# Side-chain swaps in a nanobody against a Bacteroidales HEPN domain protein

The surface covered by this nanobody is a largely helical patch, with adjoining loop residues, on a HEPN domain-containing protein from Bacteroidales. It mixes acidic, basic and nonpolar side chains. All structures and binding effects described here are computed, not measured.

Target sequence: MMKTKAIGNLDVAGALINKQEENSCTASIHCSYYAVLQYMKYTLAHTDKEPLTYEEQDEQSKGKSSHEYIIVQIKQRIDRPKAAQEFVQTLRELKDMRIDADYSSRQFTVEESLECKQQAEGLIAKLKTYFGNL

Starting nanobody: QVQLQESGGGLVQAGGSLRLSCTTSGFTFSDASLSWFRQAPGEEREFVGRIYRSGSITRYADSVKGRFTISRDNAKNTFYLQMNSLKTEDTAVYYCAALDFDSPKEYWGQGTQVTVSS

Residues are numbered sequentially along each chain, not by an antibody scheme. Each design is made from, and compared with, the best one so far, called the reference.

## p.Leu99Met

Variant p.Leu99Met, in CDR3, is predicted to bind about as well as the starting reference. Leu99 rests against target Ile99. The longer, flexible methionine keeps that contact and reaches target Tyr103 and Ser104, while binder Arg59 gains contact with target Glu112. The wider footprint brings no evident benefit, and leucine stays.

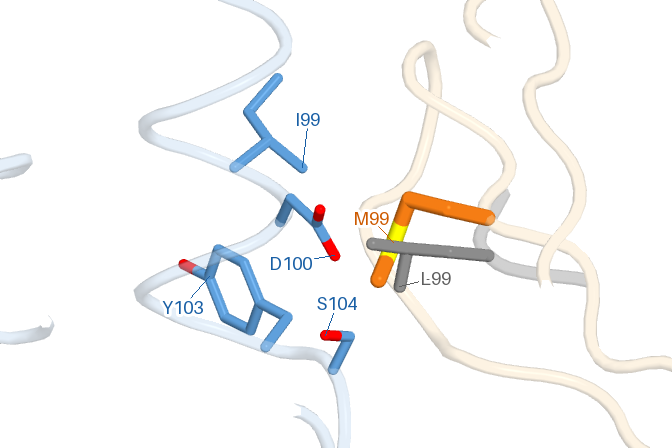
The p.Leu99Met swap, with the old side chain gray, the new one orange, and target Ile99, Asp100, Tyr103 and Ser104 blue. Each close-up shows one of several predicted models, with close polar atoms joined by dashes; the text goes by what most predictions agree on, which may be fewer bonds.

## p.Arg50Lys

The predicted status of p.Arg50Lys is affinity greatly improved over the reference. In CDR2, Arg50 forms a salt bridge with target Asp100 and a hydrogen bond to target Ser104, but lies near the positive charge of target Arg106. Lysine keeps the bridge and packing at Asp100 while shedding both the hydrogen bond and the close like charge. Relief of repulsion plausibly outweighs the lost bond. This design becomes the reference.

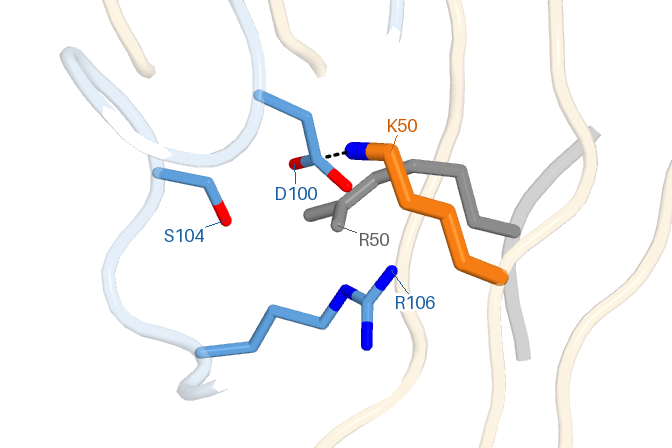
The p.Arg50Lys swap beside target Asp100, Ser104 and Arg106.

## p.Arg53Gln

The p.Arg53Gln swap gives a far worse predicted binder. Arg53, in CDR2, pairs with target Asp96 through a salt bridge that neutral glutamine cannot form. The variant has no reliable placement on the target, so its contacts are unknown, but the bridge may be an important anchor in this sequence background. The reference is unchanged.

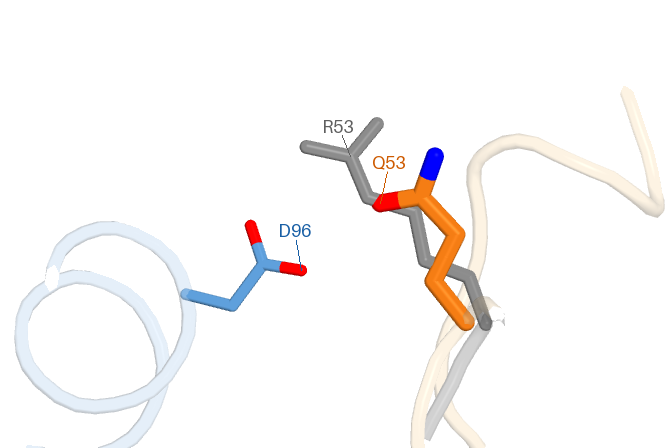
The p.Arg53Gln variant laid onto the earlier pose, with target Asp96.

## p.Arg53Gln, p.Phe101Leu and p.Ser103Asp

Introduced together, p.Arg53Gln, p.Phe101Leu and p.Ser103Asp are a large setback for computed binding. In the reference, Arg53 bridges to target Asp96, Phe101 of CDR3 lies against target Asp96 and Ile99, and nearby Ser103 has no persistent partner. The variant cannot be positioned with confidence. Removing a positive charge and adding a negative one may suit this aspartate-bearing helix poorly, although the individual effects are not separated. None of the swaps is kept from this design.

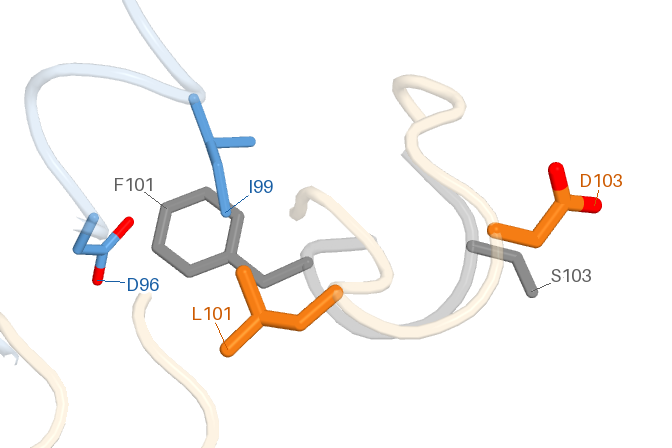
The p.Phe101Leu and p.Ser103Asp swaps with target Asp96 and Ile99.

## p.Thr58Ile, p.Phe101Leu and p.Pro104Arg

The model suggests that p.Thr58Ile, p.Phe101Leu and p.Pro104Arg together leave affinity higher than before. Position 58, in CDR2, makes no lasting target contact with either side chain. Leu101 covers target Asp96 and Ile99, as phenylalanine does. In CDR3, Arg104 preserves proline's contacts with target Ile99 and Tyr103 and adds a hydrogen bond to that tyrosine, although it approaches the like charge of target Arg98.

Elsewhere, binder Ser56 gains a hydrogen bond to target Glu93, and binder Glu106 loses one to target Ser104. No single swap can be credited from this comparison. All three enter the reference.

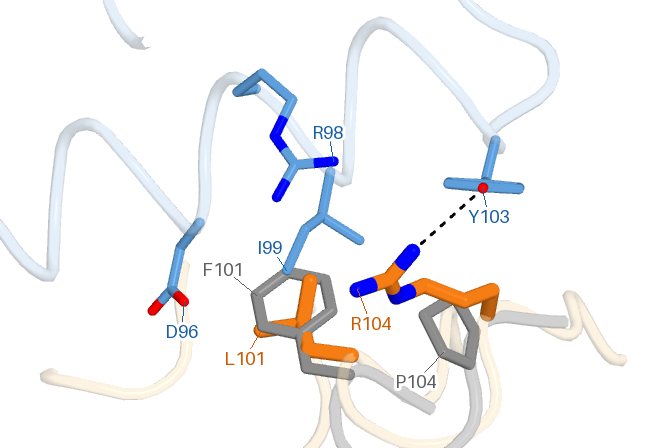
The p.Pro104Arg and p.Phe101Leu swaps with target Asp96, Arg98, Ile99 and Tyr103.

## p.Lys50Arg

Variant p.Lys50Arg behaves in the model as a compromised binder. Both side chains bridge to target Asp100, and arginine recovers its hydrogen bond to target Ser104 along with its proximity to target Arg106. The result agrees with the earlier inference that this repulsion costs more than the bond supplies. Lys50 is retained.

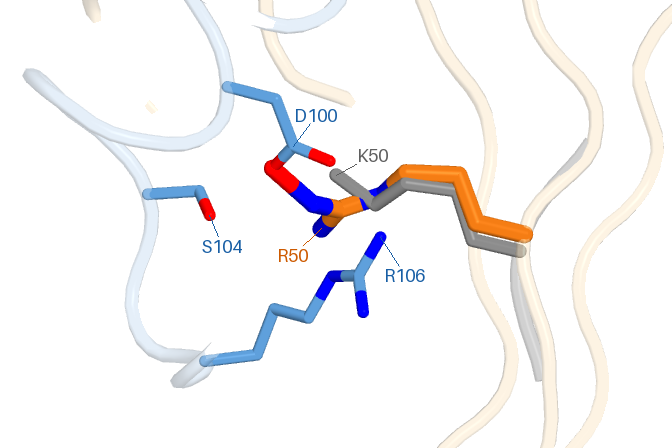
The p.Lys50Arg swap near target Asp100, Ser104 and Arg106.

## p.Arg53Gln alongside Ile58, Leu101 and Arg104

The computed status of p.Arg53Gln is now affinity improved over the reference. The salt bridge to target Asp96 is lost and the pose shifts. Gln53 lies against target Glu93 and Asp96, hydrogen-bonds to the latter, and makes a backbone-mediated hydrogen bond with target Gln89.

CDR1 also engages: Ser30 forms a backbone hydrogen bond with target Gln89, Asp31 a salt bridge with target Arg92, and Ser33 a hydrogen bond to target Asp96. In exchange, binder Phe37 and Tyr52 lose contacts with target Arg106, and Tyr52 stops packing against target Asp100.

The same swap thus has opposite predicted effects in different backgrounds. The previously adopted trio probably makes the shifted pose accessible, though Leu101 does not rescue glutamine in the design containing Asp103. Gln53 is carried forward.

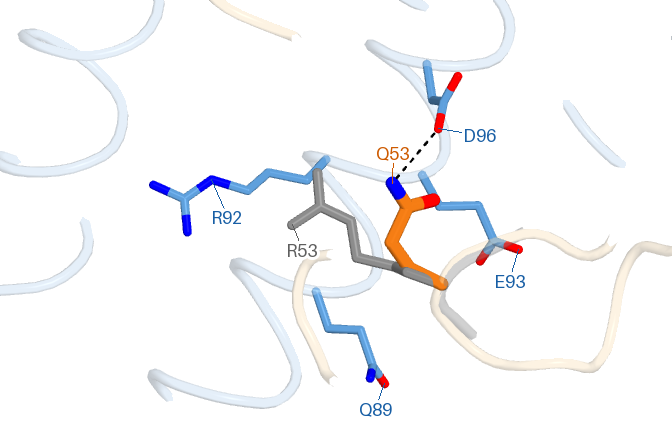
The p.Arg53Gln swap, with the old binder laid onto the new pose, beside target Gln89, Arg92, Glu93 and Asp96.

## p.Tyr52Phe

With p.Tyr52Phe, the prediction is a much worse binder. Tyr52 of CDR2 lies across target Glu93, Asp96 and Met97 and hydrogen-bonds to target Asp100. Phenylalanine keeps the ring but lacks the hydroxyl, and no dependable bound arrangement emerges. This suggests that the hydroxyl's bond helps hold the loop in place. The reference keeps tyrosine.

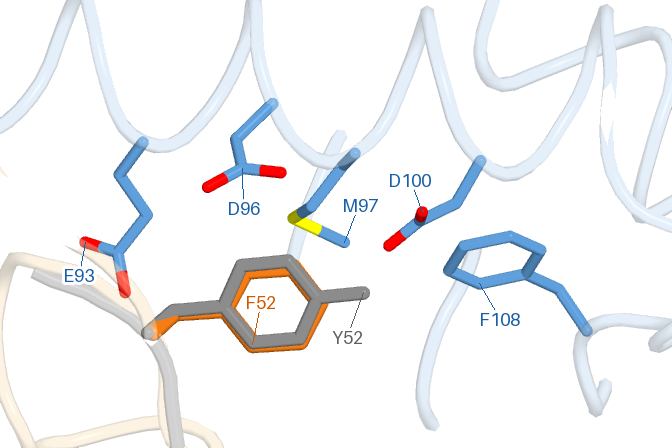
The p.Tyr52Phe variant laid onto the earlier pose, with target Glu93, Asp96, Met97, Asp100 and Phe108.

## p.Leu101Asp

Introduced into the reference, p.Leu101Asp is a major setback for predicted binding. Leu101 now nestles among target Arg92, Lys95, Asp96 and Ile99. Aspartate would replace nonpolar packing with a partly buried charge near Asp96, a cost that the basic neighbors apparently do not offset. The variant's position on the target is unresolved, and it is discarded.

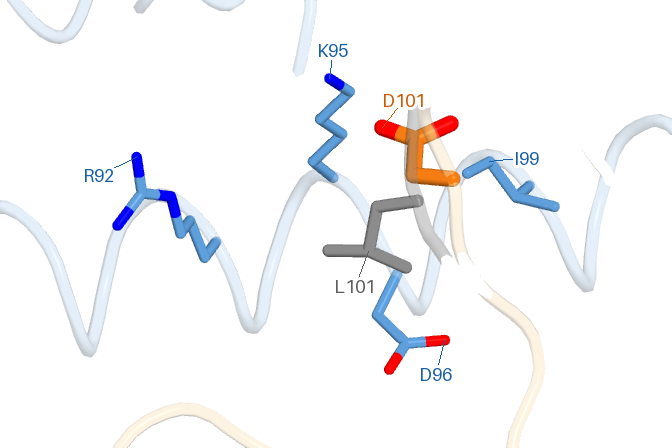
The p.Leu101Asp variant laid onto the earlier pose, with target Arg92, Lys95, Asp96 and Ile99.

## p.Lys50Arg alongside Gln53

The model suggests that p.Lys50Arg leaves affinity far lower than before. In the shifted pose, Lys50 forms salt bridges with both target Asp96 and Asp100. With arginine, the complex is too uncertain to assign contacts. A compact ammonium group may fit this acidic pair better than a broad guanidinium does. Lysine again stays.

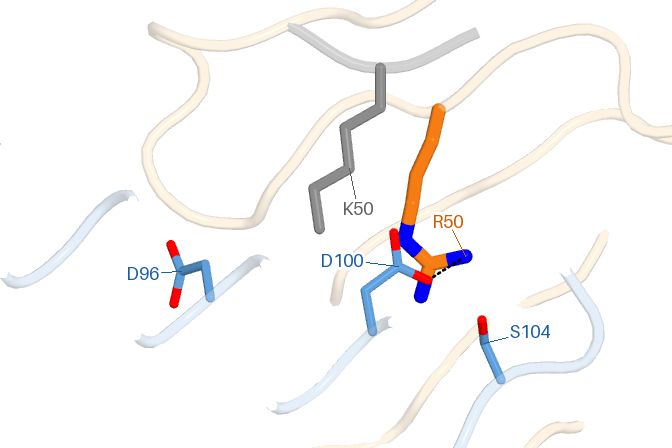
The p.Lys50Arg swap with target Asp96, Asp100 and Ser104.

## p.Ser33Arg, p.Tyr52Phe and p.Ser54Ala

The variant combining p.Ser33Arg, p.Tyr52Phe and p.Ser54Ala is modelled as a severely compromised binder. Each swap removes a hydroxyl from a residue that hydrogen-bonds to a target acid: Ser33 in CDR1 to Asp96, and Tyr52 and Ser54 in CDR2 to Asp100 and Glu93, respectively. No trustworthy pose results. Because p.Tyr52Phe is already very damaging alone, the effects of the serine swaps remain unknown. The reference stands.

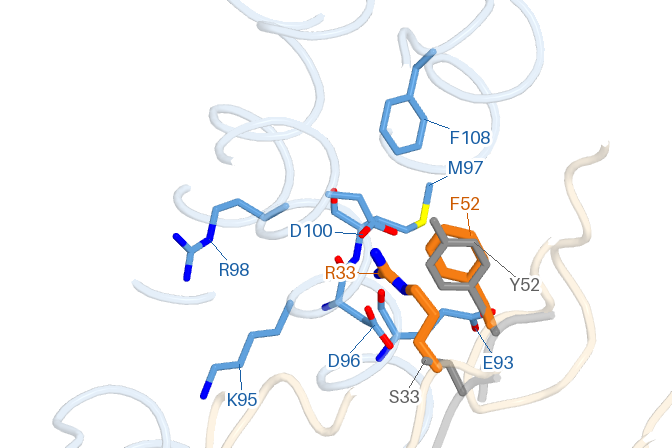
The p.Tyr52Phe and p.Ser33Arg swaps laid onto the earlier pose, with target residues including Glu93, Asp96, Met97 and Asp100.

## p.Leu101Phe

The expected status of p.Leu101Phe is affinity sharply diminished versus the reference. Phenylalanine still touches target Arg92, Asp96 and Ile99, but not Lys95. The adjacent binder residue, Asp102, loses its hydrogen bond to target Ser65 and its packing against target Ser65 and Glu68. The bulkier ring seems to disturb the seating of CDR3, so hydrophobicity alone appears insufficient here. Leucine is kept.

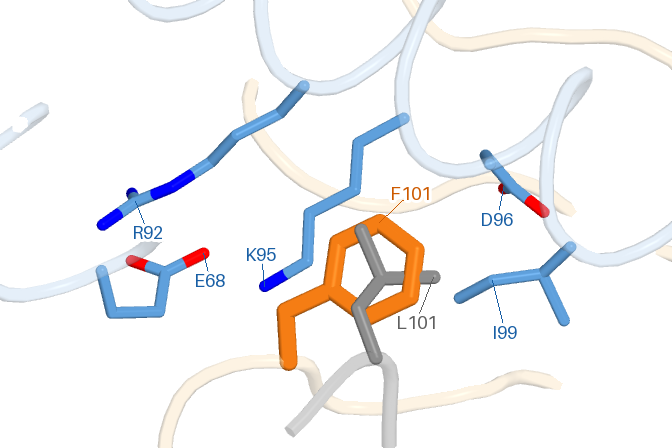
The p.Leu101Phe swap among target Glu68, Arg92, Lys95, Asp96 and Ile99.

## p.Gln53Asn

The p.Gln53Asn swap yields a far poorer computed binder. Asparagine contacts target Glu93 and hydrogen-bonds to the backbone of target Gln89, but lacks glutamine's packing and hydrogen bond at target Asp96. One methylene shorter, it probably cannot span these sites in the present pose. Gln53 remains.

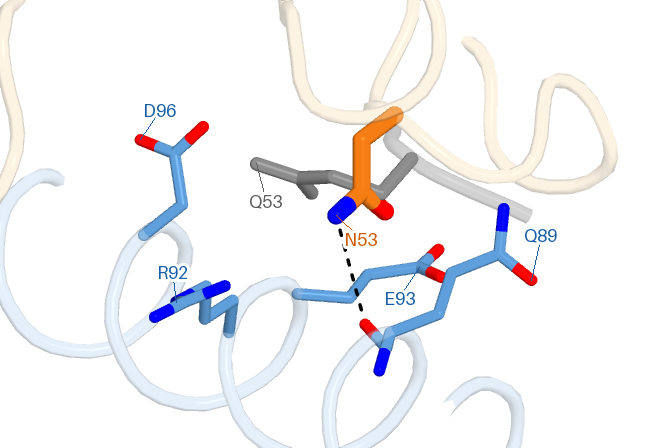
The p.Gln53Asn swap beside target Gln89, Arg92, Glu93 and Asp96.

## p.Leu101Lys

Introduced into this binder, p.Leu101Lys is a large setback for modelled binding. The variant finds no convincing orientation on the target. Lysine could in principle pair with target Asp96, but the site that leucine fills is also bordered by target Arg92, Lys95 and the nonpolar Ile99. Taken with aspartate and phenylalanine, the result points to a need for an uncharged side chain of moderate size. The swap is dropped.

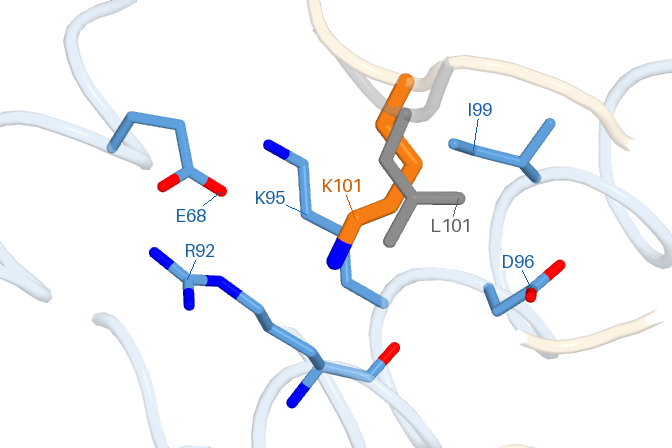
The p.Leu101Lys variant laid onto the earlier pose, with target Glu68, Arg92, Lys95, Asp96 and Ile99.

## p.Ser54Asn

The model suggests that p.Ser54Asn leaves affinity much lower than before. Ser54 hydrogen-bonds to target Glu93, whereas the larger asparagine holds no stable contact. The pose shifts, and CDR1 loses its polar links to target Gln89, Arg92 and Asp96. Binder Phe37, Tyr52 and Leu99 gain packing against target Ser105, Asp100 and Tyr103, respectively, but this apparently cannot replace the polar network. Serine is retained.

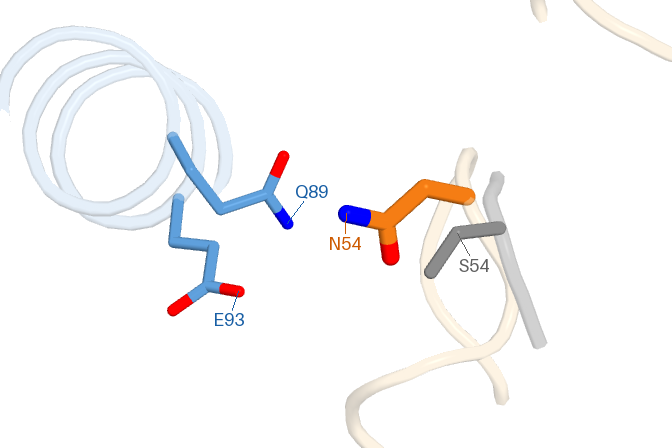
The p.Ser54Asn swap, with the old binder laid onto the new pose, near target Gln89 and Glu93.

## Combined p.Arg50Lys, p.Arg53Gln, p.Thr58Ile, p.Phe101Leu and p.Pro104Arg

The best design overall carries these five swaps. It is predicted to bind far better than the starting nanobody, and its interface is modelled with confidence.

Final nanobody: QVQLQESGGGLVQAGGSLRLSCTTSGFTFSDASLSWFRQAPGEEREFVGKIYQSGSIIRYADSVKGRFTISRDNAKNTFYLQMNSLKTEDTAVYYCAALDLDSRKEYWGQGTQVTVSS

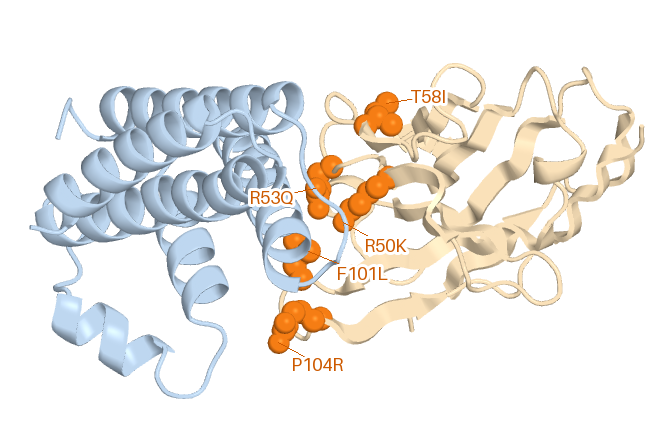
The whole final complex, with the target pale blue, the binder pale orange, and side chains that differ from the start as orange spheres.

The predictions favor a binder that meets target Glu93, Asp96 and Asp100 with well-placed hydrogen-bond donors and a compact positive charge. In CDR2, this means lysine at 50, tyrosine with its hydroxyl at 52, and a small serine at 54. Glutamine is preferred at 53, but only in the background containing Ile58, Leu101 and Arg104, where CDR1 also engages the helix.

In CDR3, they favor aliphatic leucine at 101, with Asp102 reaching target Ser65 and Lys95. Binder Phe47, Ile57, Arg59 and Arg104 complete the footprint, though their individual contributions are untested. The changes to avoid, by these predictions, are arginine at 50, phenylalanine at 52, asparagine at 53 or 54, and a charged or bulky aromatic side chain at 101.